Interviewer: The target is large ribosomal subunit protein eL14.

Its sequence is: MVIPEIGRVCVKKTGREAGRRCVVVDTIDKNFVLVTGPRNVTGVRRRRCNVDHLEPTELKLPIKRGADDETVAEALTKALGKELPAEKAEKPAAKKPARKRKRKTEGEGEA

The starting minibinder is: SLRDRFRRVKRKGRGLPKDGRRIFNRAARTFERFMAVNPYSDRADRYEEELERIYDNANKDAKELVADLISLADML

Folding the sequences together gives this model.
């Protein structure tokens, strides 16, 4: 049984996130690690996960214990060498801002 | 089954000293609510976060059993 080290990229084996990648960012105890995808990159929310529910890959990211999701996202994207597909996880693809406030008549100027 | 595992964990919780038992009962109620909602919902996320919070504040007597509940939640 291998306890994944910090920075190890793993694949979730069970649950609603099965098959998604995540990254170990901290160790809690012999049974739990803290992982993140992050959600906006892989769909995995930053949360605790039993090590038996993870399958480690050969990929390890150069991150520090407790790295935030932004740091992890950058490192993971670089390590995968490609854009992550199914992204859409959370890009607030801002809607076209049409906040057009019609302020009518400011043309009352007369002289 | 998941219910059988939960039932066993609850049985162990009944053997805890009073302070740990109180903590565990809170976690068990939270886990029951987690089982009753859509696991993809925001509400399920909140229940898991609550379980983690209970775990962090648990005394030594309750901590292992609350960890068992978190592990069960992860299997859904």
């Amino acid at each position: 049984m291998v306890i994944p080290e910090i920075g190890r990229v793993c694949v979730k084996k069970t649950g609603r996130e099965a098959g998604r990648r995540c990254v170990v960012v901290d160790t809690i105890d012999k049974n739990f690690v803290l992982v993140t995808g992050p959600r906006n990159v892989t769909g995995v929310r930053r949360r605790r996960c039993n090590v038996d529910h993870l399958e480690p890959t050969e990929l390890k990211l150069p991150i520090k214990r407790g790295a935030d999701d932004e740091t992890v996202a950058e490192a993971l994207t670089k390590a995968l060498g490609k854009e992550l597909p199914a992204e859409k996880a959370e890009k607030p693809a801002a809607k076209k801002p049409a906040r057009k406030r019609k302020r009518k008549t400011e043309g009352e100027g007369e002289a | 089954s998941l219910r059988d595992r939960f039932r066993r964990v609850k049985r162990k919780g009944r053997g805890l000293p009073k302070d740990g038992r109180r903590i565990f009962n809170r976690a068990a109620r939270t886990f029951e609510r987690f089982m009753a909602v859509n696991p993809y919902s925001d509400r399920a996320d909140r229940y898991e976060e609550e379980l983690e919070r209970i775990y962090d504040n648990a005394n030594k007597d309750a901590k292992e059993l609350v960890a068992d509940l978190i592990s069960l939640a992860d299997m859904l």

All structures and outcomes here are computed predictions, with no experimental measurement behind them.

How does the first mutant, E49->D + I70->L, fare?

Designer: It ranks better and becomes the parent, the design that further edits build on. In binder helix 3, the shorter D49 keeps the salt bridge to target R45. In helix 4, L70 rests against target F32, as isoleucine did. Since both partners stay the same, the contacts don't explain the gain, and neither edit can take the credit alone.

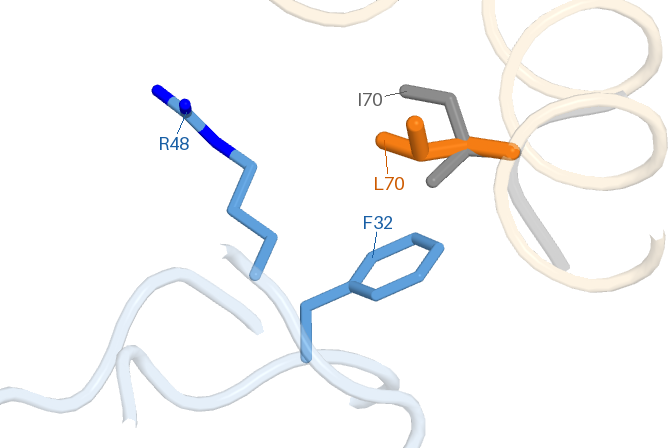
I70->L beside target F32 and R48, with the old side chain gray, the new one orange and target residues blue. These views use one predicted model apiece and draw its polar contacts as dashes; the text follows the consensus of the predictions, so the two can differ.

Interviewer: What about E52->F + L70->I?

Designer: Predicted binding is reduced, so the parent stays. Binder E52, in helix 3, lies against target R47 and R48, forming both a salt bridge and a backbone hydrogen bond with R48. Phenylalanine trades these for packing against target F32 and R48, and binder E48 stops leaning on target R47. Position 70 still touches F32, but its return to isoleucine may share the blame.

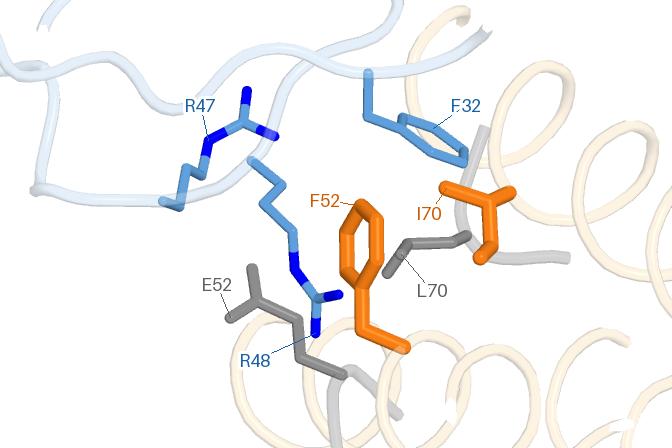
E52->F + L70->I, with target F32, R47 and R48.

Interviewer: And D74->Q, in helix 4?

Designer: That mutant ranks far worse. Binder D74 forms salt bridges with target K12 and R47, touches C49 and H53, and hydrogen-bonds to H53. Glutamine keeps the C49 contact but bonds to the target backbone at R48 and N50. Losing the charge between two basic residues probably costs more than this returns, even with binder D45 gaining salt bridges to target R16 and R47.

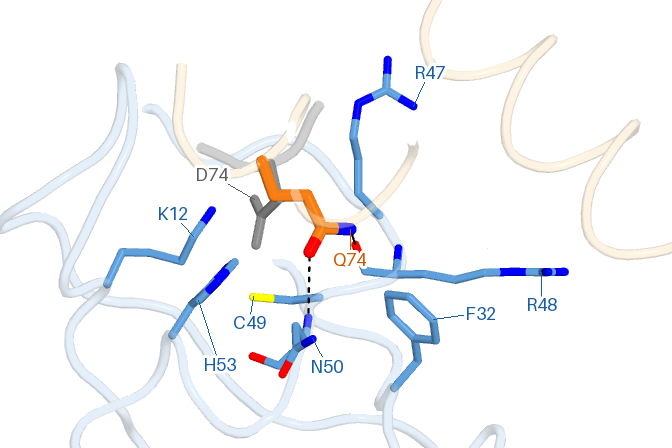
D74->Q among target K12, F32, R47, R48, C49, N50 and H53.

Interviewer: What happens with S71->L + D74->S?

Designer: The pair is predicted to be very damaging, and the binder has no reliable placement on the target. Leucine's side chain cannot make the hydrogen bond from binder S71 to target N50, and serine cannot replace the salt bridges of binder D74. Either loss could be responsible.

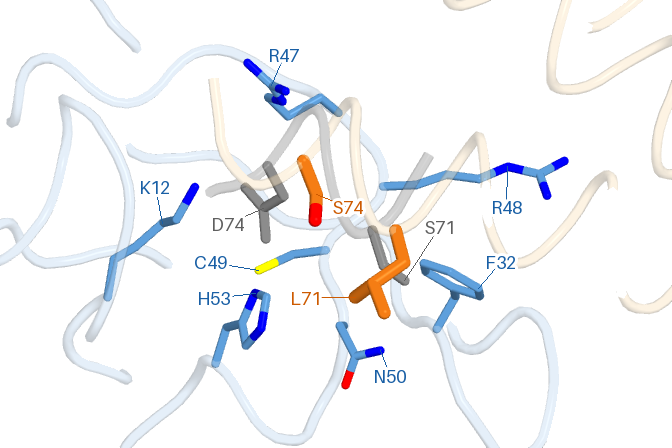
S71->L + D74->S, with target residues including K12, R47, N50 and H53.

Interviewer: How about E52->L + A73->E?

Designer: It ranks far worse, again without a dependable model of the complex. Leucine removes the acid that pairs with target R48, while glutamate adds bulk and charge in helix 4, where binder A73 only grazes target R16. Their effects can't be separated.

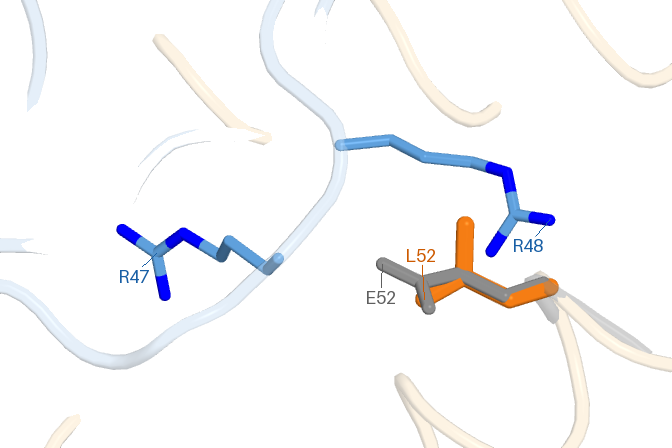
E52->L near target R47 and R48, with the mutant laid onto the parent's pose.

Interviewer: What does E52->F + D74->Q do?

Designer: Predicted binding is improved, and this becomes the parent. Binder F52 packs against target F32 and R48, while binder Q74 hydrogen-bonds to the target backbone at R48 and N50. The salt bridges of both old acids are gone, and the binder shifts. Its Y55 gains a hydrogen bond to target N31 and its S71 one to target H53, although its D45 loses a salt bridge to target R39.

Since D74->Q alone ranks far worse, F52 is what makes the difference alongside glutamine. Perhaps the shifted position lets the ring and the amide both fit well. An edit's value can depend on what accompanies it.

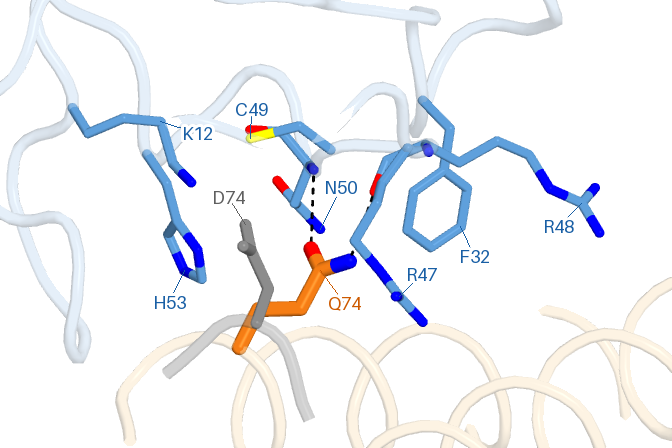
D74->Q, with target residues including F32, R48, N50 and H53.

Interviewer: And L76->E, at the binder's tail?

Designer: This edit is predicted to be advantageous and is carried forward. Leucine only brushes target G15 and R16, whereas E76 makes a backbone-to-backbone hydrogen bond with R16. That bond doesn't use the side chain, so the benefit may be indirect: an acid could settle the tail near this basic loop more readily than a greasy residue does.

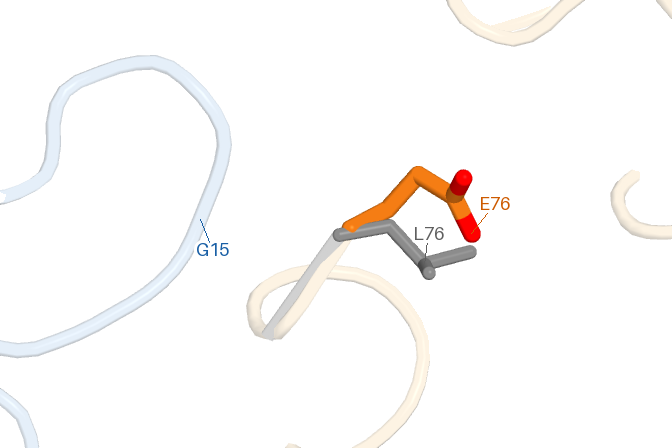
L76->E beside target G15.

Interviewer: Where does Q74->T + E76->L rank?

Designer: Far worse than the new parent, with no trustworthy bound arrangement. Restoring leucine undoes the previous gain, but the earlier parent had a defined pose with L76, which points to threonine as the larger problem. It is probably too short to reach the target backbone at R48 and N50 as glutamine does.

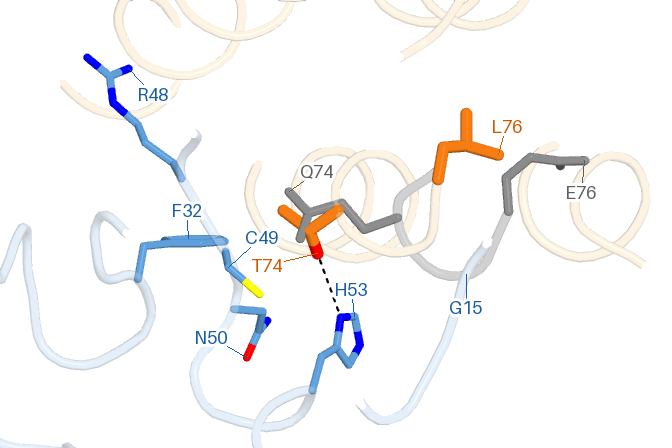
Q74->T + E76->L, with target residues including G15, R48 and N50.

Interviewer: What about E48->Y + M75->Y?

Designer: That is expected to be a much weaker binder. In helix 3, binder E48 gives up its salt bridge to target R47 for simple packing. In helix 4, binder M75 has a backbone hydrogen bond to target G15, while tyrosine lies against target T14 instead. Binder S71 also switches from target H53 to N50. The rings seem poor compensation for the polar links, though neither edit is isolated.

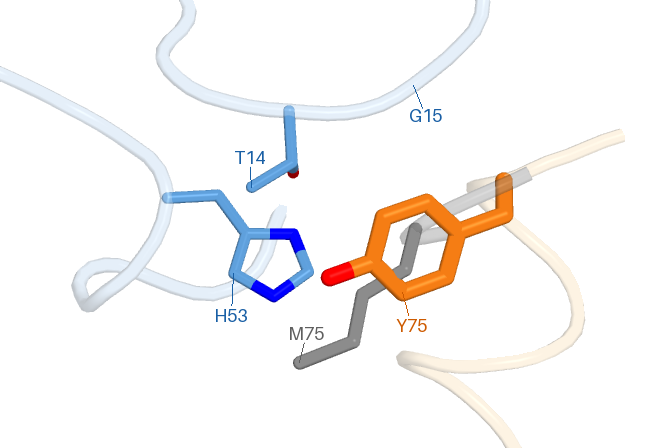
M75->Y near target T14, G15 and H53.

Interviewer: How does A67->F, in helix 4, fare?

Designer: Predicted binding is sharply reduced. Both side chains touch target N31 and F32, but with phenylalanine present, binder Y55 loses its hydrogen bonds to target D29 and N31 and its packing against D29. The large ring likely disturbs a close fit that alanine allows.

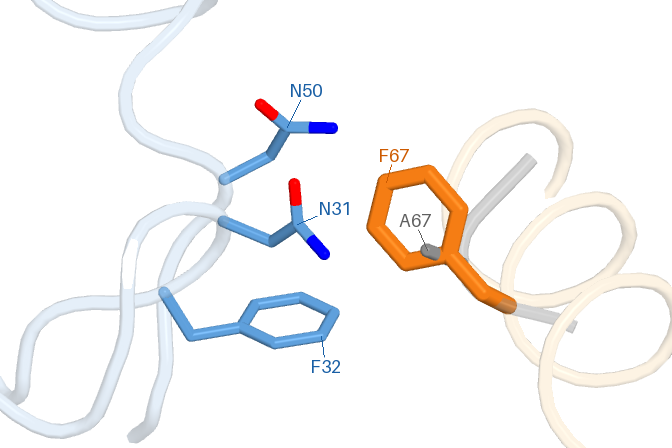
A67->F beside target N31, F32 and N50.

Interviewer: And Y55->F, in helix 3?

Designer: It ranks far worse, and where the binder would sit becomes uncertain. The parent's Y55 lies against target D29 and F32 and hydrogen-bonds to D29 and N31. Only the hydroxyl is removed, which suggests that those bonds are central to positioning the binder.

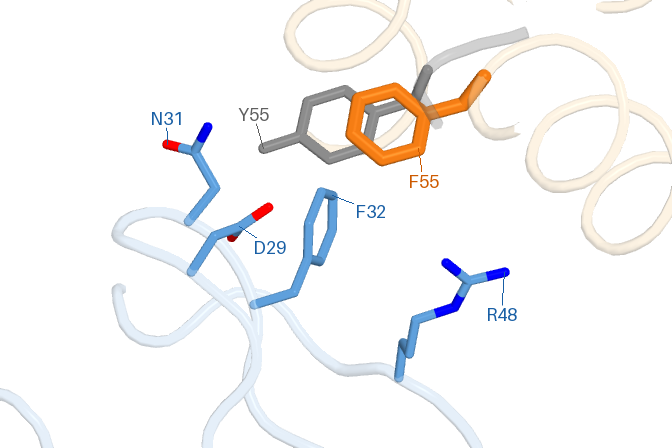
Y55->F with target D29, N31, F32 and R48.

Interviewer: What comes of F52->V + E76->F?

Designer: Together they are predicted to be highly damaging. Valine still touches target R48 but no longer reaches F32, and binder F76 merely skims target G15 and R16, without the backbone bond. Binder Y55 also loses its bond to target N31, and binder E64 its salt bridge to target K30. Either edit could contribute to this wider loosening.

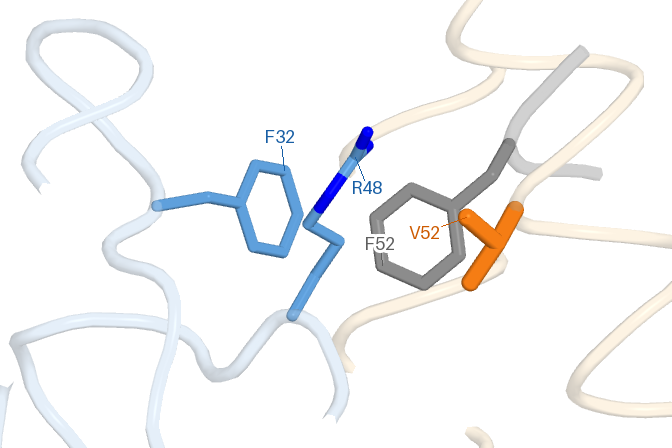
F52->V beside target F32 and R48.

Interviewer: What about F52->Y?

Designer: The mutant is expected to be a far weaker binder, and no convincing complex emerges. Tyrosine keeps the ring that meets target F32 and R48 and adds only a hydroxyl. There may be no room or bonding partner for that group, but without a reliable pose this remains a guess.

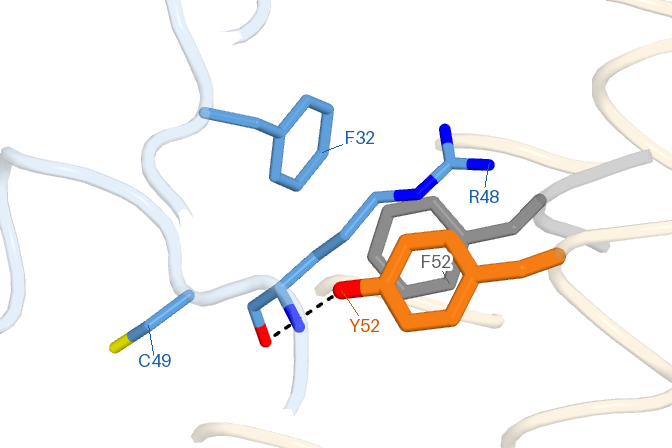
F52->Y near target F32, R48 and C49.

Interviewer: How does D56->W, in helix 3, compare?

Designer: It ranks worse. Binder D56 forms a salt bridge with target R48, whereas tryptophan rests against target I28. Binder D49 picks up a bridge to R48, but binder E64 loses its hydrogen bond to target N31. The new contacts apparently fall short of replacing the old.

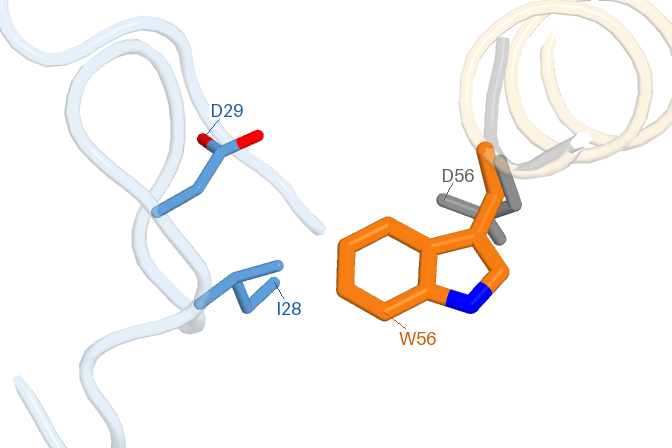
D56->W near target I28 and D29, with the parent laid onto the mutant's pose.

Interviewer: And F52->D?

Designer: Predicted binding is greatly reduced, with no credible docking position. An acid near target R48 sounds reasonable, and earlier parents have glutamate here. Aspartate is shorter, however, and cannot supply the ring packing against target F32 on which this Q74 parent seems to rely.

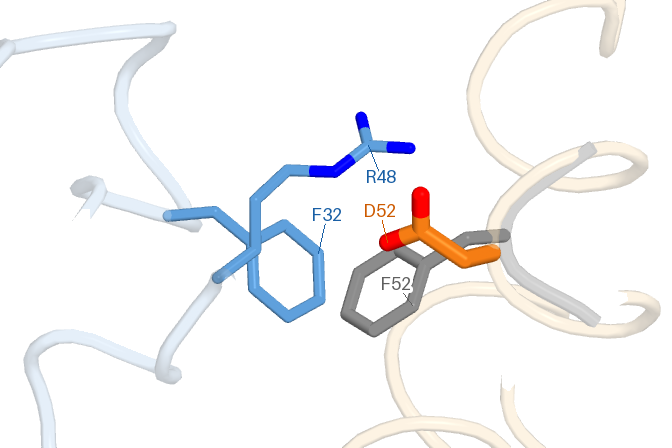
F52->D near target F32 and R48, with the mutant laid onto the parent's pose.

Interviewer: What does P39->D + E64->Q do?

Designer: The pair is predicted to be tolerated, ranking about the same, so the parent stays. The binder's loop residue P39 has a backbone hydrogen bond to target R16, while aspartate finds no lasting partner. In helix 4, Q64 keeps the bond to target N31 but loses the salt bridge to K30. Both lost contacts look dispensable, unless the edits have offsetting effects.

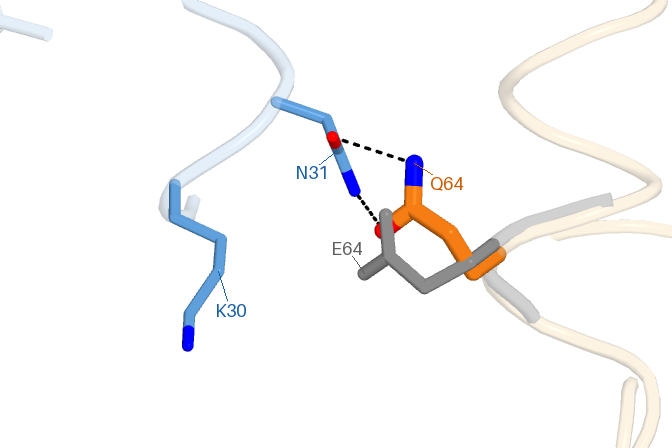
E64->Q beside target K30 and N31.

Interviewer: How about M75->Q + E76->W?

Designer: That ranks far worse. Binder Q75 touches target T14 and H53 and hydrogen-bonds to H53, but W76 hardly engages the target. The backbone bonds to target G15 and R16 both disappear, as does binder E64's bond to target N31. I infer that the tail's backbone pairing is worth more than these new side-chain contacts.

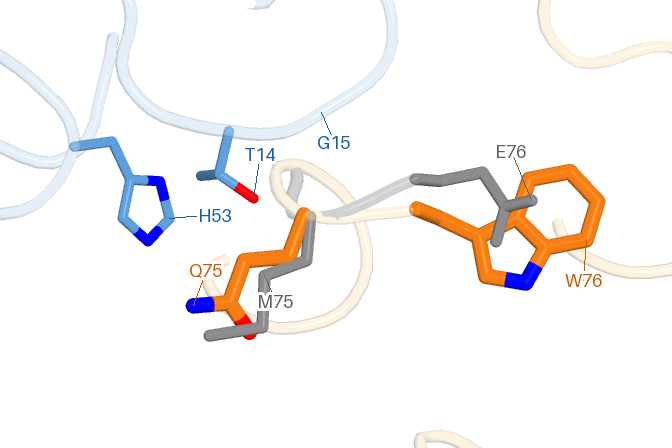
M75->Q + E76->W, with target T14, G15 and H53.

Interviewer: And D56->P?

Designer: It is predicted to be damaging. The salt bridge to target R48 goes, and proline makes no consistent contact in its place. Proline may also distort helix 3, but tryptophan ranks worse here too, so losing the acid is a plausible common cause.

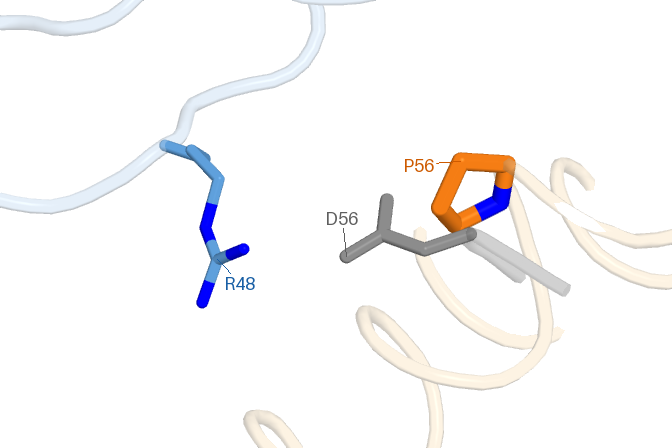
D56->P beside target R48.

Interviewer: Which design ranks best overall?

Designer: The parent carrying E49->D + E52->F + I70->L + D74->Q + L76->E. It ranks far better than the start, and its interface is predicted with confidence.

Its sequence is: SLRDRFRRVKRKGRGLPKDGRRIFNRAARTFERFMAVNPYSDRADRYEDELFRIYDNANKDAKELVADLLSLAQME

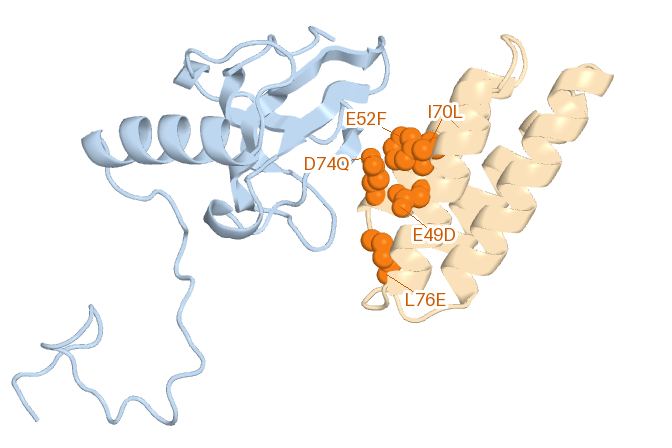
The whole final complex, with the target pale blue, the binder pale orange and side chains that differ from the start as orange spheres.

Interviewer: What does this target want from a binder?

Designer: The predictions favor a snug patch around target F32, made of binder F52, Y55, A67 and L70. They favor phenylalanine at 52 together with glutamine at 74, which reaches the target backbone at R48 and N50. Position 55 does better with tyrosine, whose hydroxyl can bond to target D29 and N31, and position 67 with a small side chain.

Around that patch, the best model pairs binder D45, E48 and D56 with the target's arginines, and the backbone of binder M75 and E76 with target G15 and R16. Binder positions 39 and 64 appear more forgiving.

The predictions argue against tyrosine or aspartate at 52, removing the hydroxyl at 55, giving up the acid at 56 and adding bulk at 67. Large aromatics at 75 or 76 also look unfavorable, though they appear only in paired edits. Glutamine at 74 is best avoided unless phenylalanine at 52 comes with it.